# Side-chain swaps in a minibinder against DndE

A helix-borne tryptophan is the most distinctive residue of this site on the bacterial DNA sulfur modification protein DndE, where it lies among aliphatic side chains, tyrosines and an arginine. An 85-residue minibinder was varied against this surface, with each mutant made from the best design so far, the current lead, and compared with it. All complexes were modeled, and all binding outcomes are predictions rather than measurements.

Target sequence: MIGAPVETVRVNELGKRHLSTLKRRTGIKNWNVICRWALCLSLADPSRPPVIDKGNWSNVEMSWSTFAGQYRELYALVLQARCQQDGFEGGQEVLAEQFRLHLHRGLTNLVSREETRDLKGFLGLVAS

Starting binder sequence: DDEDDDDEDDEDDEDETSATNTNDEVDDTQDLLLEIREFRILRKVVRKAAREIDKGNKKFKKFFKRLIKVLVKILKSLIKRLKKQ

The predicted pose of the binder on its target:
């Protein structure tokens, strides 16, 4: 059984600002949906994600189960596949760090894209 | 050999005998659309990783192949649900 990369999914203050903006723009009610999309877009980006500010965690947090919903193992497995592609030899600590980096890079990328101006654009973001 | 393995699909679709669904919610359709697009991204991520990992390791080959198969099955199920809407 593949364990969760983190027990608790947290975002820093910048991540919270991006989540708030994206929720307002798209009307998507649940932050876990936006967070999953952030992870997916970051995993698809070929560059390695930059470091983040770990000393400024916001009040936005959710369990891994809330984040992943019914696909608890799937997201962990896809992250593991990306880590193997990047040449990281994985322990739990490496998976946790990579999850946090990808989540936050993904939020930054989502908020800066023209397509995330509304729900229609958001739905079209991965069509191609 | 870097070929697409989508021919391994087991078309053993279980009949979801949800006899009558009286709720026709737009949120359900939007959720399905979001999930379908999400898993298409994940499948692309896994396929790229599979092409770039050292192919001499049979365990990694099996891992990626199984993960791609799971993603394909999820996508087929979601698309089938969307078509029933």
């Amino acid at each position: 059984m593949i364990g969760a990369p983190v027990e608790t999914v947290r975002v820093n203050e910048l991540g919270k600002r991006h989540l708030s903006t994206l929720k307002r723009r798209t009307g998507i009610k649940n932050w876990n949906v936006i967070c999953r999309w952030a992870l997916c877009l970051s995993l698809a980006d070929p560059s390695r994600p930059p470091v983040i500010d770990k000393g400024n965690w916001s009040n936005v947090e959710m369990s891994w189960s809330t984040f992943a919903g019914q696909y608890r193992e799937l997201y962990a497995l896809v992250l593991q596949a990306r880590c193997q592609q990047d040449g990281f030899e994985g322990g739990q600590e490496v998976l946790a760090e990579q999850f946090r980096l990808h989540l936050h890079r993904g939020l930054t990328n989502l908020v800066s894209r023209e397509e995330t101006r509304d729900l229609k654009g958001f739905l079209g973001l991965v069509a191609s | 050999d870097d070929e697409d393995d989508d021919d391994e699909d087991d078309e053993d679709d279980e009949d979801e005998t949800s006899a009558t669904n009286t709720n026709d919610e737009v949120d359900d359709t939007q959720d399905l659309l979001l999930e379908i697009r999400e898993f298409r991204i994940l499948r692309k991520v896994v396929r790229k990783a599979a092409r770039e990992i050292d192919k001499g390791n049979k365990k990694f080959k099996k891992f990626f192949k199984r993960l791609i198969k799971v993603l394909v099955k999820i996508l087929k199920s979601l698309i089938k649900r969307l078509k029933k809407q």

In the starting model, the binder's second helix ran past the target's Trp37, Cys40 and Tyr75, while its third helix covered the target's Leu74, Leu77 and Ala81. All swaps below are in the binder.

## Val45Lys, Phe60Tyr and Phe63Leu

Val45Lys, Phe60Tyr and Phe63Leu together were a predicted regression from the starting design. Val45 had touched the target's Leu43 and Ala44, Phe60 its Gln84, and Phe63 its Leu77 and Ala81. The mutant could not be placed reliably. A charged lysine plausibly suited the nonpolar patch poorly, but no swap was isolated.

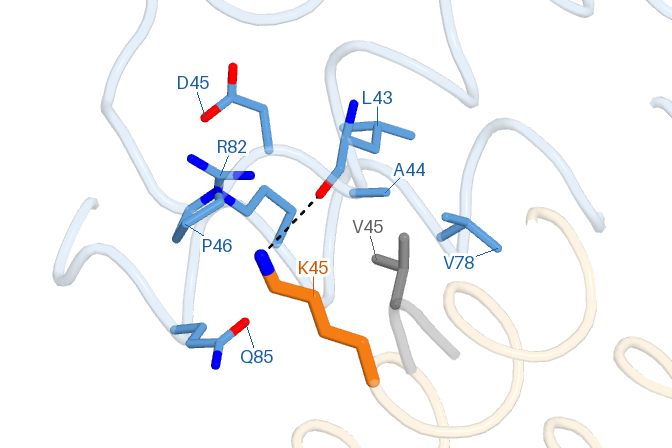
Val45Lys near the target's Leu43, Ala44 and Val78, with the old side chain gray, the new one orange and target residues blue. Each close-up shows one of several predicted models, with close polar atoms joined by dashes; the text follows the consensus of the predictions, so the two can differ.

## Leu33Ile, Leu34Tyr and Phe63Ile

With Leu33Ile, Leu34Tyr and Phe63Ile, predicted affinity diminished. Leu33 had made no consistent contact, whereas Leu34 had rested on the target's Phe122 and Leu123, and Phe63 on its Leu77 and Ala81. No dependable complex emerged. The larger, more polar tyrosine may have fitted badly, although either isoleucine could have contributed.

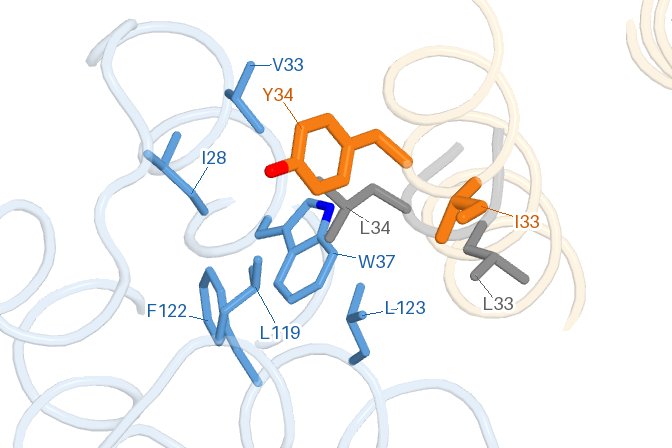
Leu34Tyr and Leu33Ile with the target's Trp37, Phe122 and Leu123.

## Leu34Glu

The binder was changed by Leu34Glu alone, and impaired binding was predicted. The binding mode became uncertain. Because leucine had lain against the target's Phe122 and Leu123, the likely cost was a carboxylate losing water beside hydrophobic groups that could not compensate it.

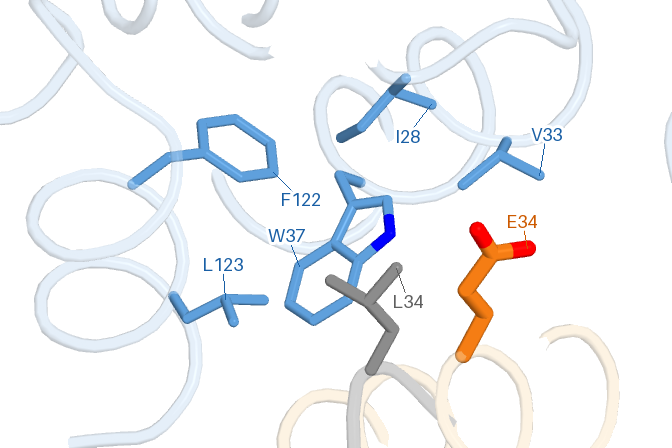
Leu34Glu beside the target's Trp37, Phe122 and Leu123.

## Gln30Arg, Leu34Ile and Phe63Trp

Gln30Arg, Leu34Ile and Phe63Trp were predicted to leave binding about unchanged. In a shifted pose, Arg30 lay against the target's Leu119, which glutamine had only grazed. Ile34 kept the target's Leu123 and traded Phe122 for Val33 and Trp37. Trp63 added the target's Gln80 to Leu77 and Ala81, while binder Ile53 left the target's Gln85. Retaining hydrophobic side chains at 34 and 63 apparently preserved the interface, but the mutant was not carried forward.

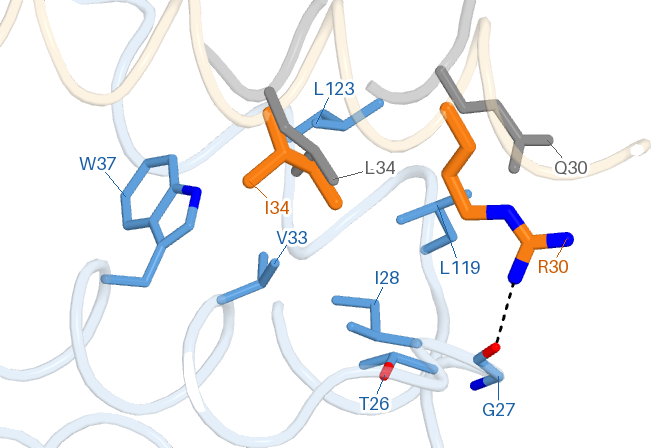
Leu34Ile and Gln30Arg near the target's Val33, Trp37, Leu119 and Leu123.

## Asp27Thr, Leu34Pro and Glu38Phe

Asp27Thr, Leu34Pro and Glu38Phe marked a predicted step back, with no trustworthy placement on the target. Asp27 had lacked a regular partner, but Glu38 had formed a salt bridge with the target's Arg36 and a hydrogen bond with its Tyr75. Phenylalanine can make neither, and proline could have distorted the helix where Leu34 had packed. These effects were not separable.

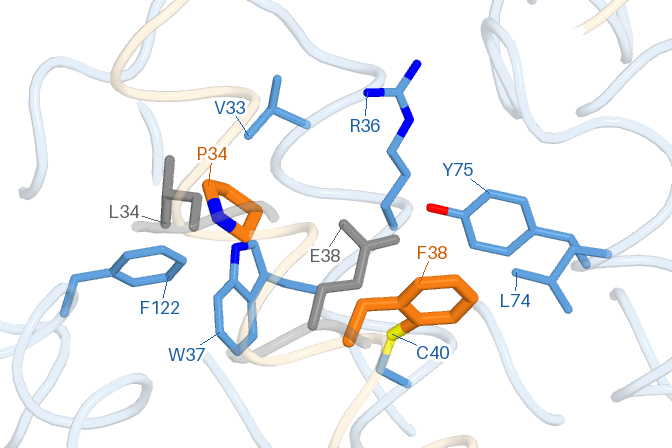
Glu38Phe and Leu34Pro with the target's Arg36, Trp37, Tyr75 and Phe122.

## Leu42Phe

Predicted affinity fell with Leu42Phe. Leucine had nestled among the target's Cys40, Tyr75 and Val78, and the mutant's position could not be established. Both residues are hydrophobic, so the larger, rigid ring was probably the wrong shape for this space.

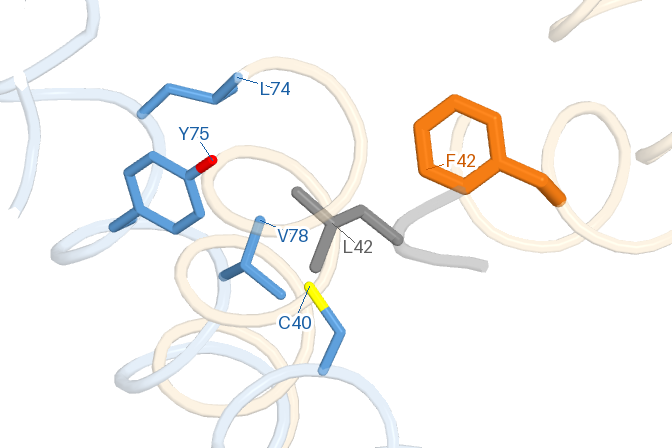
Leu42Phe laid onto the earlier design's pose, with the target's Cys40, Tyr75 and Val78.

## Arg37Ile

Arg37Ile changed the binder, and weaker binding was expected to follow. Arginine had lain along the target's Trp37, Leu123 and Val126 without a salt bridge, and the mutant gave no convincing complex. Isoleucine branches next to the backbone and may have crowded this spot, though the contacts did not settle the cause.

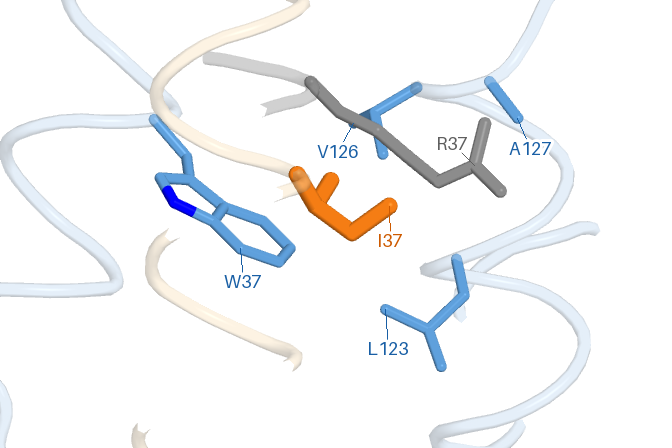
Arg37Ile beside the target's Trp37, Leu123 and Val126.

## Glu35Ile

Glu35Ile was predicted to make a better binder and became the current lead. Glutamate had only brushed the target's Gln70 and Tyr71, whereas isoleucine packed against Tyr71. The pose adjusted, bringing binder Gln30 onto the target's Leu119 and binder Leu34 onto its Ile28, with a backbone hydrogen bond from Leu34 to the target's Trp37. Binder Ile53 lost the target's Gln85. Replacing an unpaired charge with a nonpolar group beside an aromatic ring plausibly helped seat the helix.

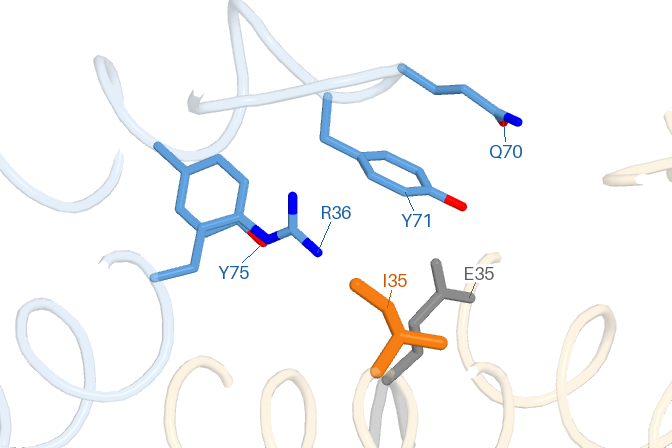
Glu35Ile near the target's Gln70, Tyr71 and Tyr75.

## Gln30Leu, Arg37Ser and Val46Trp

Gln30Leu, Arg37Ser and Val46Trp were a large predicted regression from the current lead. The original residues had touched the target's Leu119, Trp37 and Val78, respectively, and the mutant had no well-defined binding mode. Tryptophan may have been too bulky for the place of a valine, but blame could not be assigned to one swap.

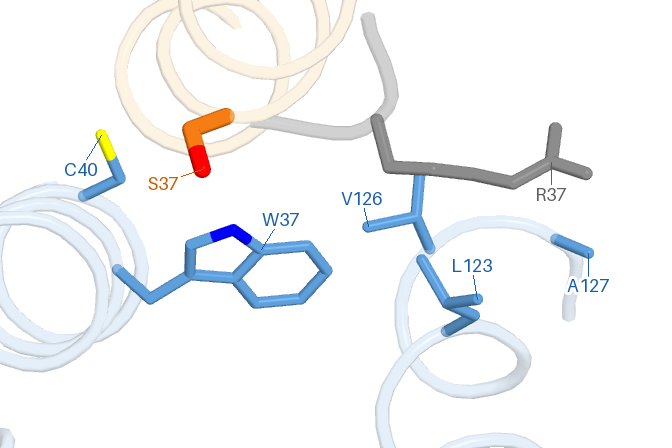
Arg37Ser laid onto the earlier design's pose, with the target's Trp37, Leu123 and Val126.

## Glu38Ala

Predicted affinity dropped sharply with Glu38Ala, and the complex became uncertain. Glutamate had packed against the target's Trp37 and Cys40 while pairing with its Arg36 and Tyr75. Alanine is well suited to helices, so the loss probably reflected the missing side-chain interactions.

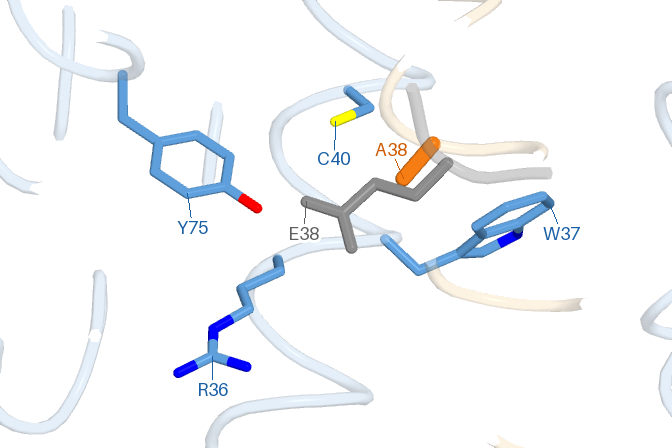
Glu38Ala with the target's Arg36, Trp37, Cys40 and Tyr75.

## Asp7Ser, Arg37Gly and Phe63Leu

The binder received Asp7Ser, Arg37Gly and Phe63Leu, and enhanced binding was predicted. All three were carried into the new lead. Position 7 had no steady contact before or after. Gly37 only skimmed the target's Trp37 and Val126, and residue 63 moved from the target's Leu77 to its Gln80, Ala81 and Gln84.

As the pose shifted, binder Phe60 gained the target's Ala81 and Gln85, and binder Arg66 formed a salt bridge with its Glu73. Binder Glu38 lost the target's Cys40, and binder Val45 and Val46 lost its Val78. Smaller side chains may have allowed a better seating, but no swap could be credited alone. Arg37 was evidently dispensable in this combination.

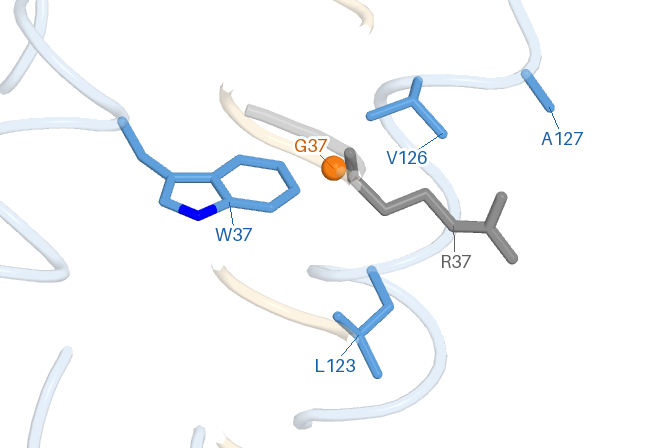
Arg37Gly beside the target's Trp37, Leu123 and Val126.

## Glu38Ala in the Gly37 background

Against the updated lead, Glu38Ala was predicted to leave a far poorer binder, again without a reliable placement. Glutamate's bonds to the target's Arg36 and Tyr75 had survived the shift in pose, and the repeated result suggested that they mattered in both backgrounds.

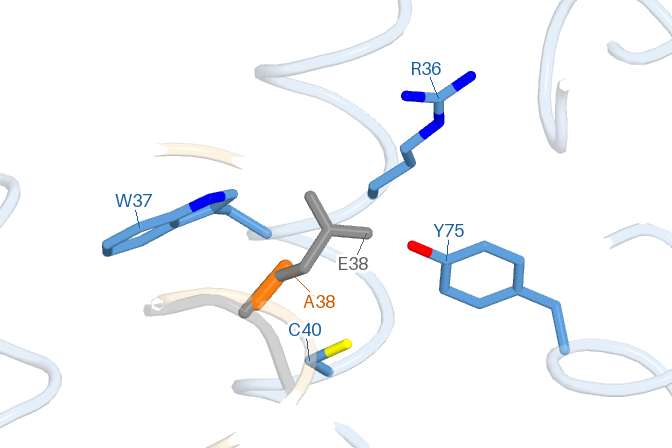
Glu38Ala near the target's Arg36, Trp37 and Tyr75.

## Phe39Pro

Phe39Pro was a severe predicted setback. Phenylalanine had covered the target's Tyr71 and Leu74, and no credible complex was obtained without it. Proline removed both the aromatic ring and a backbone hydrogen-bond donor within the helix, and either loss could have been responsible.

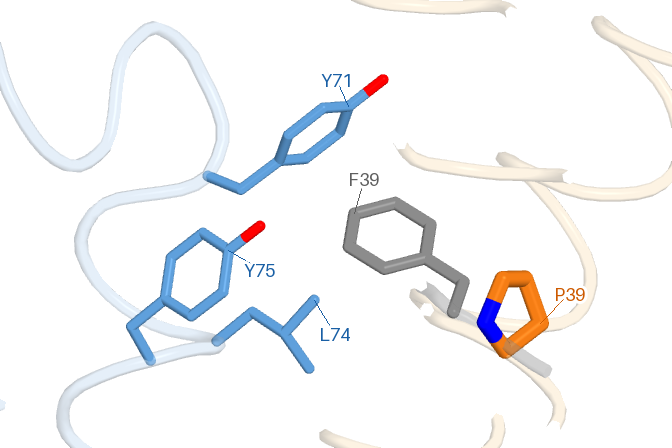
Phe39Pro with the target's Tyr71, Leu74 and Tyr75.

## Ile41Glu

Predicted affinity was greatly diminished by Ile41Glu. Isoleucine had sat in a pocket formed by the target's Trp37, Cys40, Leu41 and Val126, and the mutant could not be positioned with confidence. This hydrophobic lining offered no positive charge, which probably made burying a carboxylate costly.

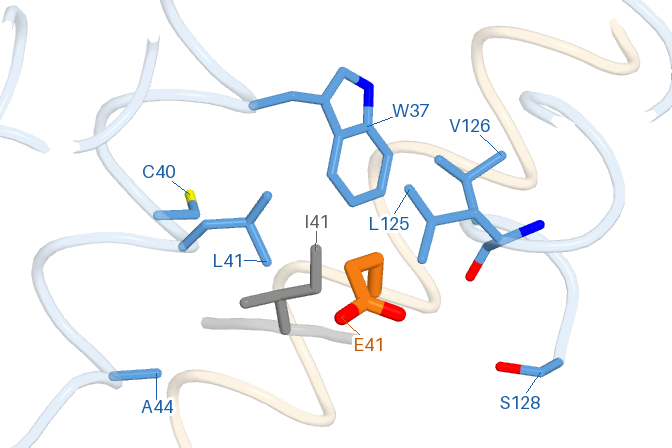
Ile41Glu among the target's Trp37, Cys40, Leu41 and Val126.

## Glu38Pro, Asn57Leu and Lys59Arg

Glu38Pro, Asn57Leu and Lys59Arg were introduced together, and impairment was predicted. In a shifted pose, Pro38 touched the target's Arg36, Trp37 and Cys40 but lacked the salt bridge and the hydrogen bond to Tyr75. Positions 57 and 59 had both grazed the target's Gln84; Leu57 now had no steady partner, while Arg59 paired with the target's Glu89. Binder Leu42 lost the target's Tyr75, and binder Leu67 its Leu77.

The decline was smaller than with Glu38Ala. Proline's packing or the new salt bridge may have partly offset the missing glutamate.

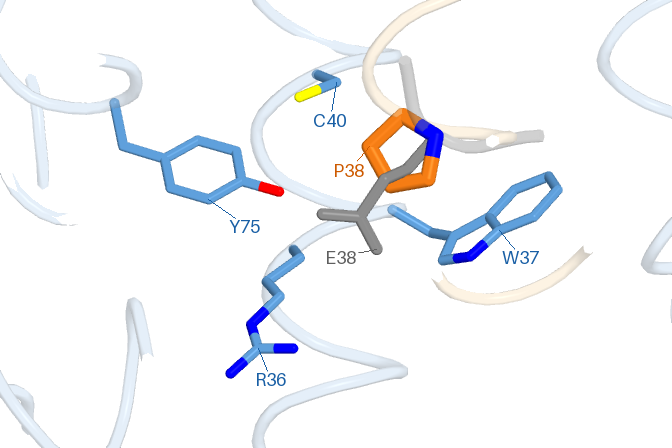
Glu38Pro with the target's Arg36, Trp37, Cys40 and Tyr75.

## Glu38Lys

Glu38Lys was predicted to make a much poorer binder, and its binding mode was unresolved. Lysine replaced the acidic partner of the target's Arg36 with a like charge and could not accept a hydrogen bond from its Tyr75. A long side chain was apparently not enough without the carboxylate.

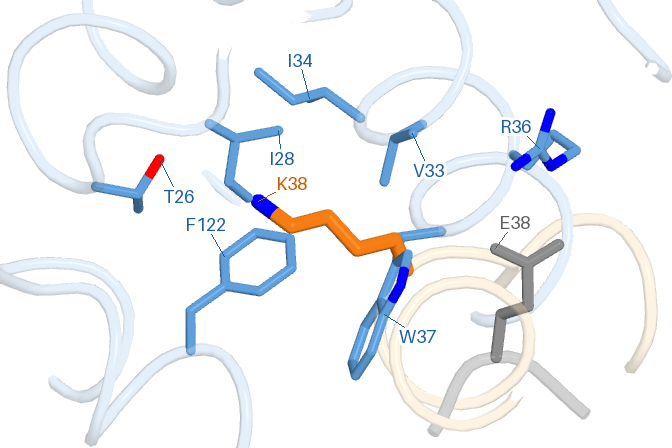
Glu38Lys laid onto the earlier design's pose, with the target's Val33, Arg36 and Trp37.

## Ile41Trp

Ile41Trp was a large predicted regression and yielded no dependable complex. The indole was probably too big for the space isoleucine had filled between the target's Trp37, Cys40, Leu41 and Val126. Taken with Ile41Glu, this suggested a pocket selective for both size and nonpolar character.

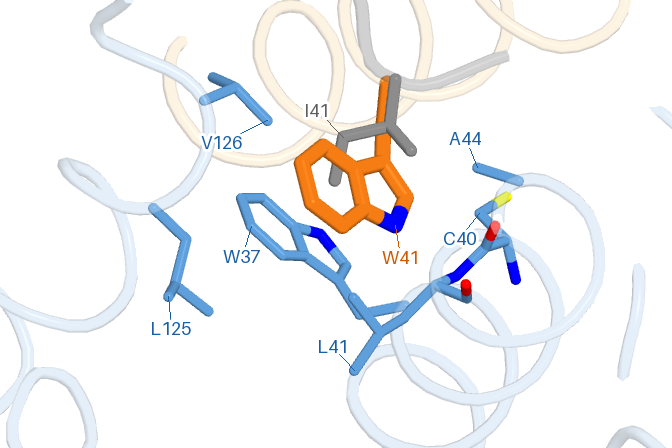
Ile41Trp among the target's Trp37, Cys40, Leu41 and Val126.

## Val45Ile

Predicted affinity improved greatly with Val45Ile, which became the current lead. Isoleucine kept valine's contacts with the target's Leu43 and Ala44 and also reached Cys40 and Val78. The pose shifted, and binder Phe64 settled onto the target's Leu77, Val78 and Ala81. Binder Ile35, Phe60 and Leu63 lost the target's Tyr71, Gln85 and Gln80, respectively. One extra carbon apparently filled a hydrophobic gap, with the closer central packing outweighing these losses.

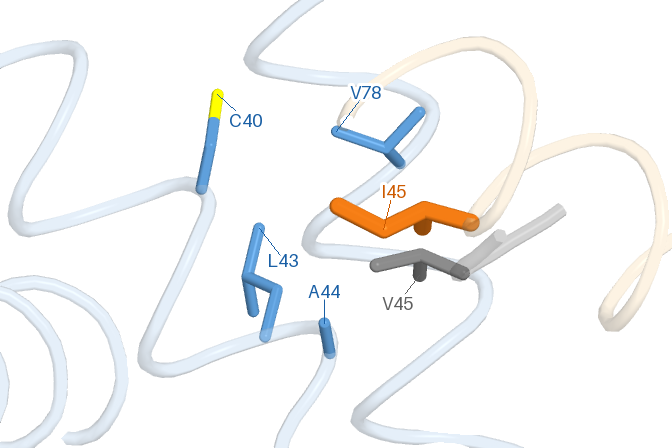
Val45Ile among the target's Cys40, Leu43, Ala44 and Val78.

## Val70Arg

The binder was changed by Val70Arg, and a large impairment was predicted. Neither valine nor arginine contacted the target consistently. Binder Leu67 gained the target's Leu77 and binder Phe64 lost its Val78, but these small changes did not explain so large an effect. Arginine may have disturbed the binder's own helix packing.

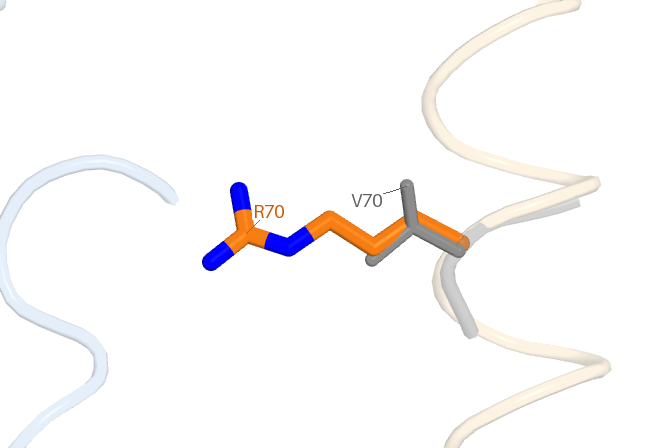
Val70Arg, with no target residue close enough to be drawn.

## The best design

The Val45Ile mutant was the best design overall, carrying Asp7Ser, Glu35Ile, Arg37Gly, Val45Ile and Phe63Leu. Its interface was modeled with confidence, and its predicted binding far exceeded that of the starting design.

Final binder sequence: DDEDDDSEDDEDDEDETSATNTNDEVDDTQDLLLIIGEFRILRKIVRKAAREIDKGNKKFKKLFKRLIKVLVKILKSLIKRLKKQ

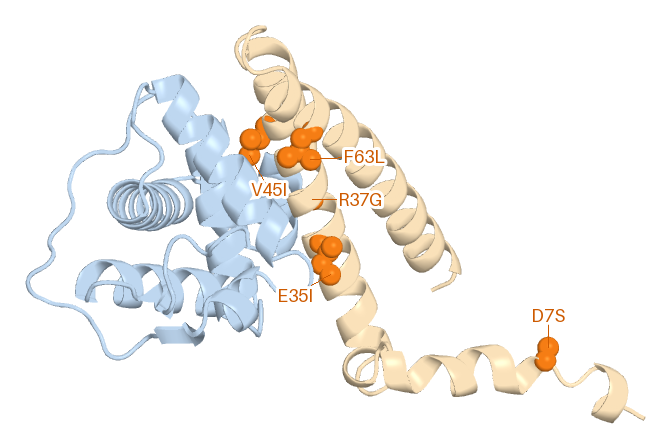
The whole final complex, with the target pale blue, the binder pale orange and the side chains that differ from the start as orange spheres.

## What the predictions favor

The predictions favor a closely fitted hydrophobic face around one acidic anchor. That anchor is binder Glu38, which pairs with the target's Arg36 and Tyr75; every mutant lacking it fared worse.

Medium-sized aliphatic side chains are favored around it. These are binder Leu34 against the target's Trp37, Phe122 and Leu123, binder Ile41 in the pocket between its Trp37 and Val126, binder Leu42 against its Tyr75 and Val78, and binder Ile45 spanning its Leu43, Ala44 and Val78. Binder Phe39 covers the target's Tyr71, and the third helix extends the interface through Phe60, Leu63, Phe64 and Leu67, along the target surface from Leu74 to Gln84. Isoleucine is preferred to glutamate at binder position 35, although its direct contact did not persist. Glycine is accommodated at 37, at least alongside its companion swaps.

The predictions disfavor acidic residues at binder positions 34 and 41, large rings at 41 and 42, isoleucine at 37 and proline in the main binding helix. They also disfavor arginine at 70, a position that mattered despite having no steady contact with the target.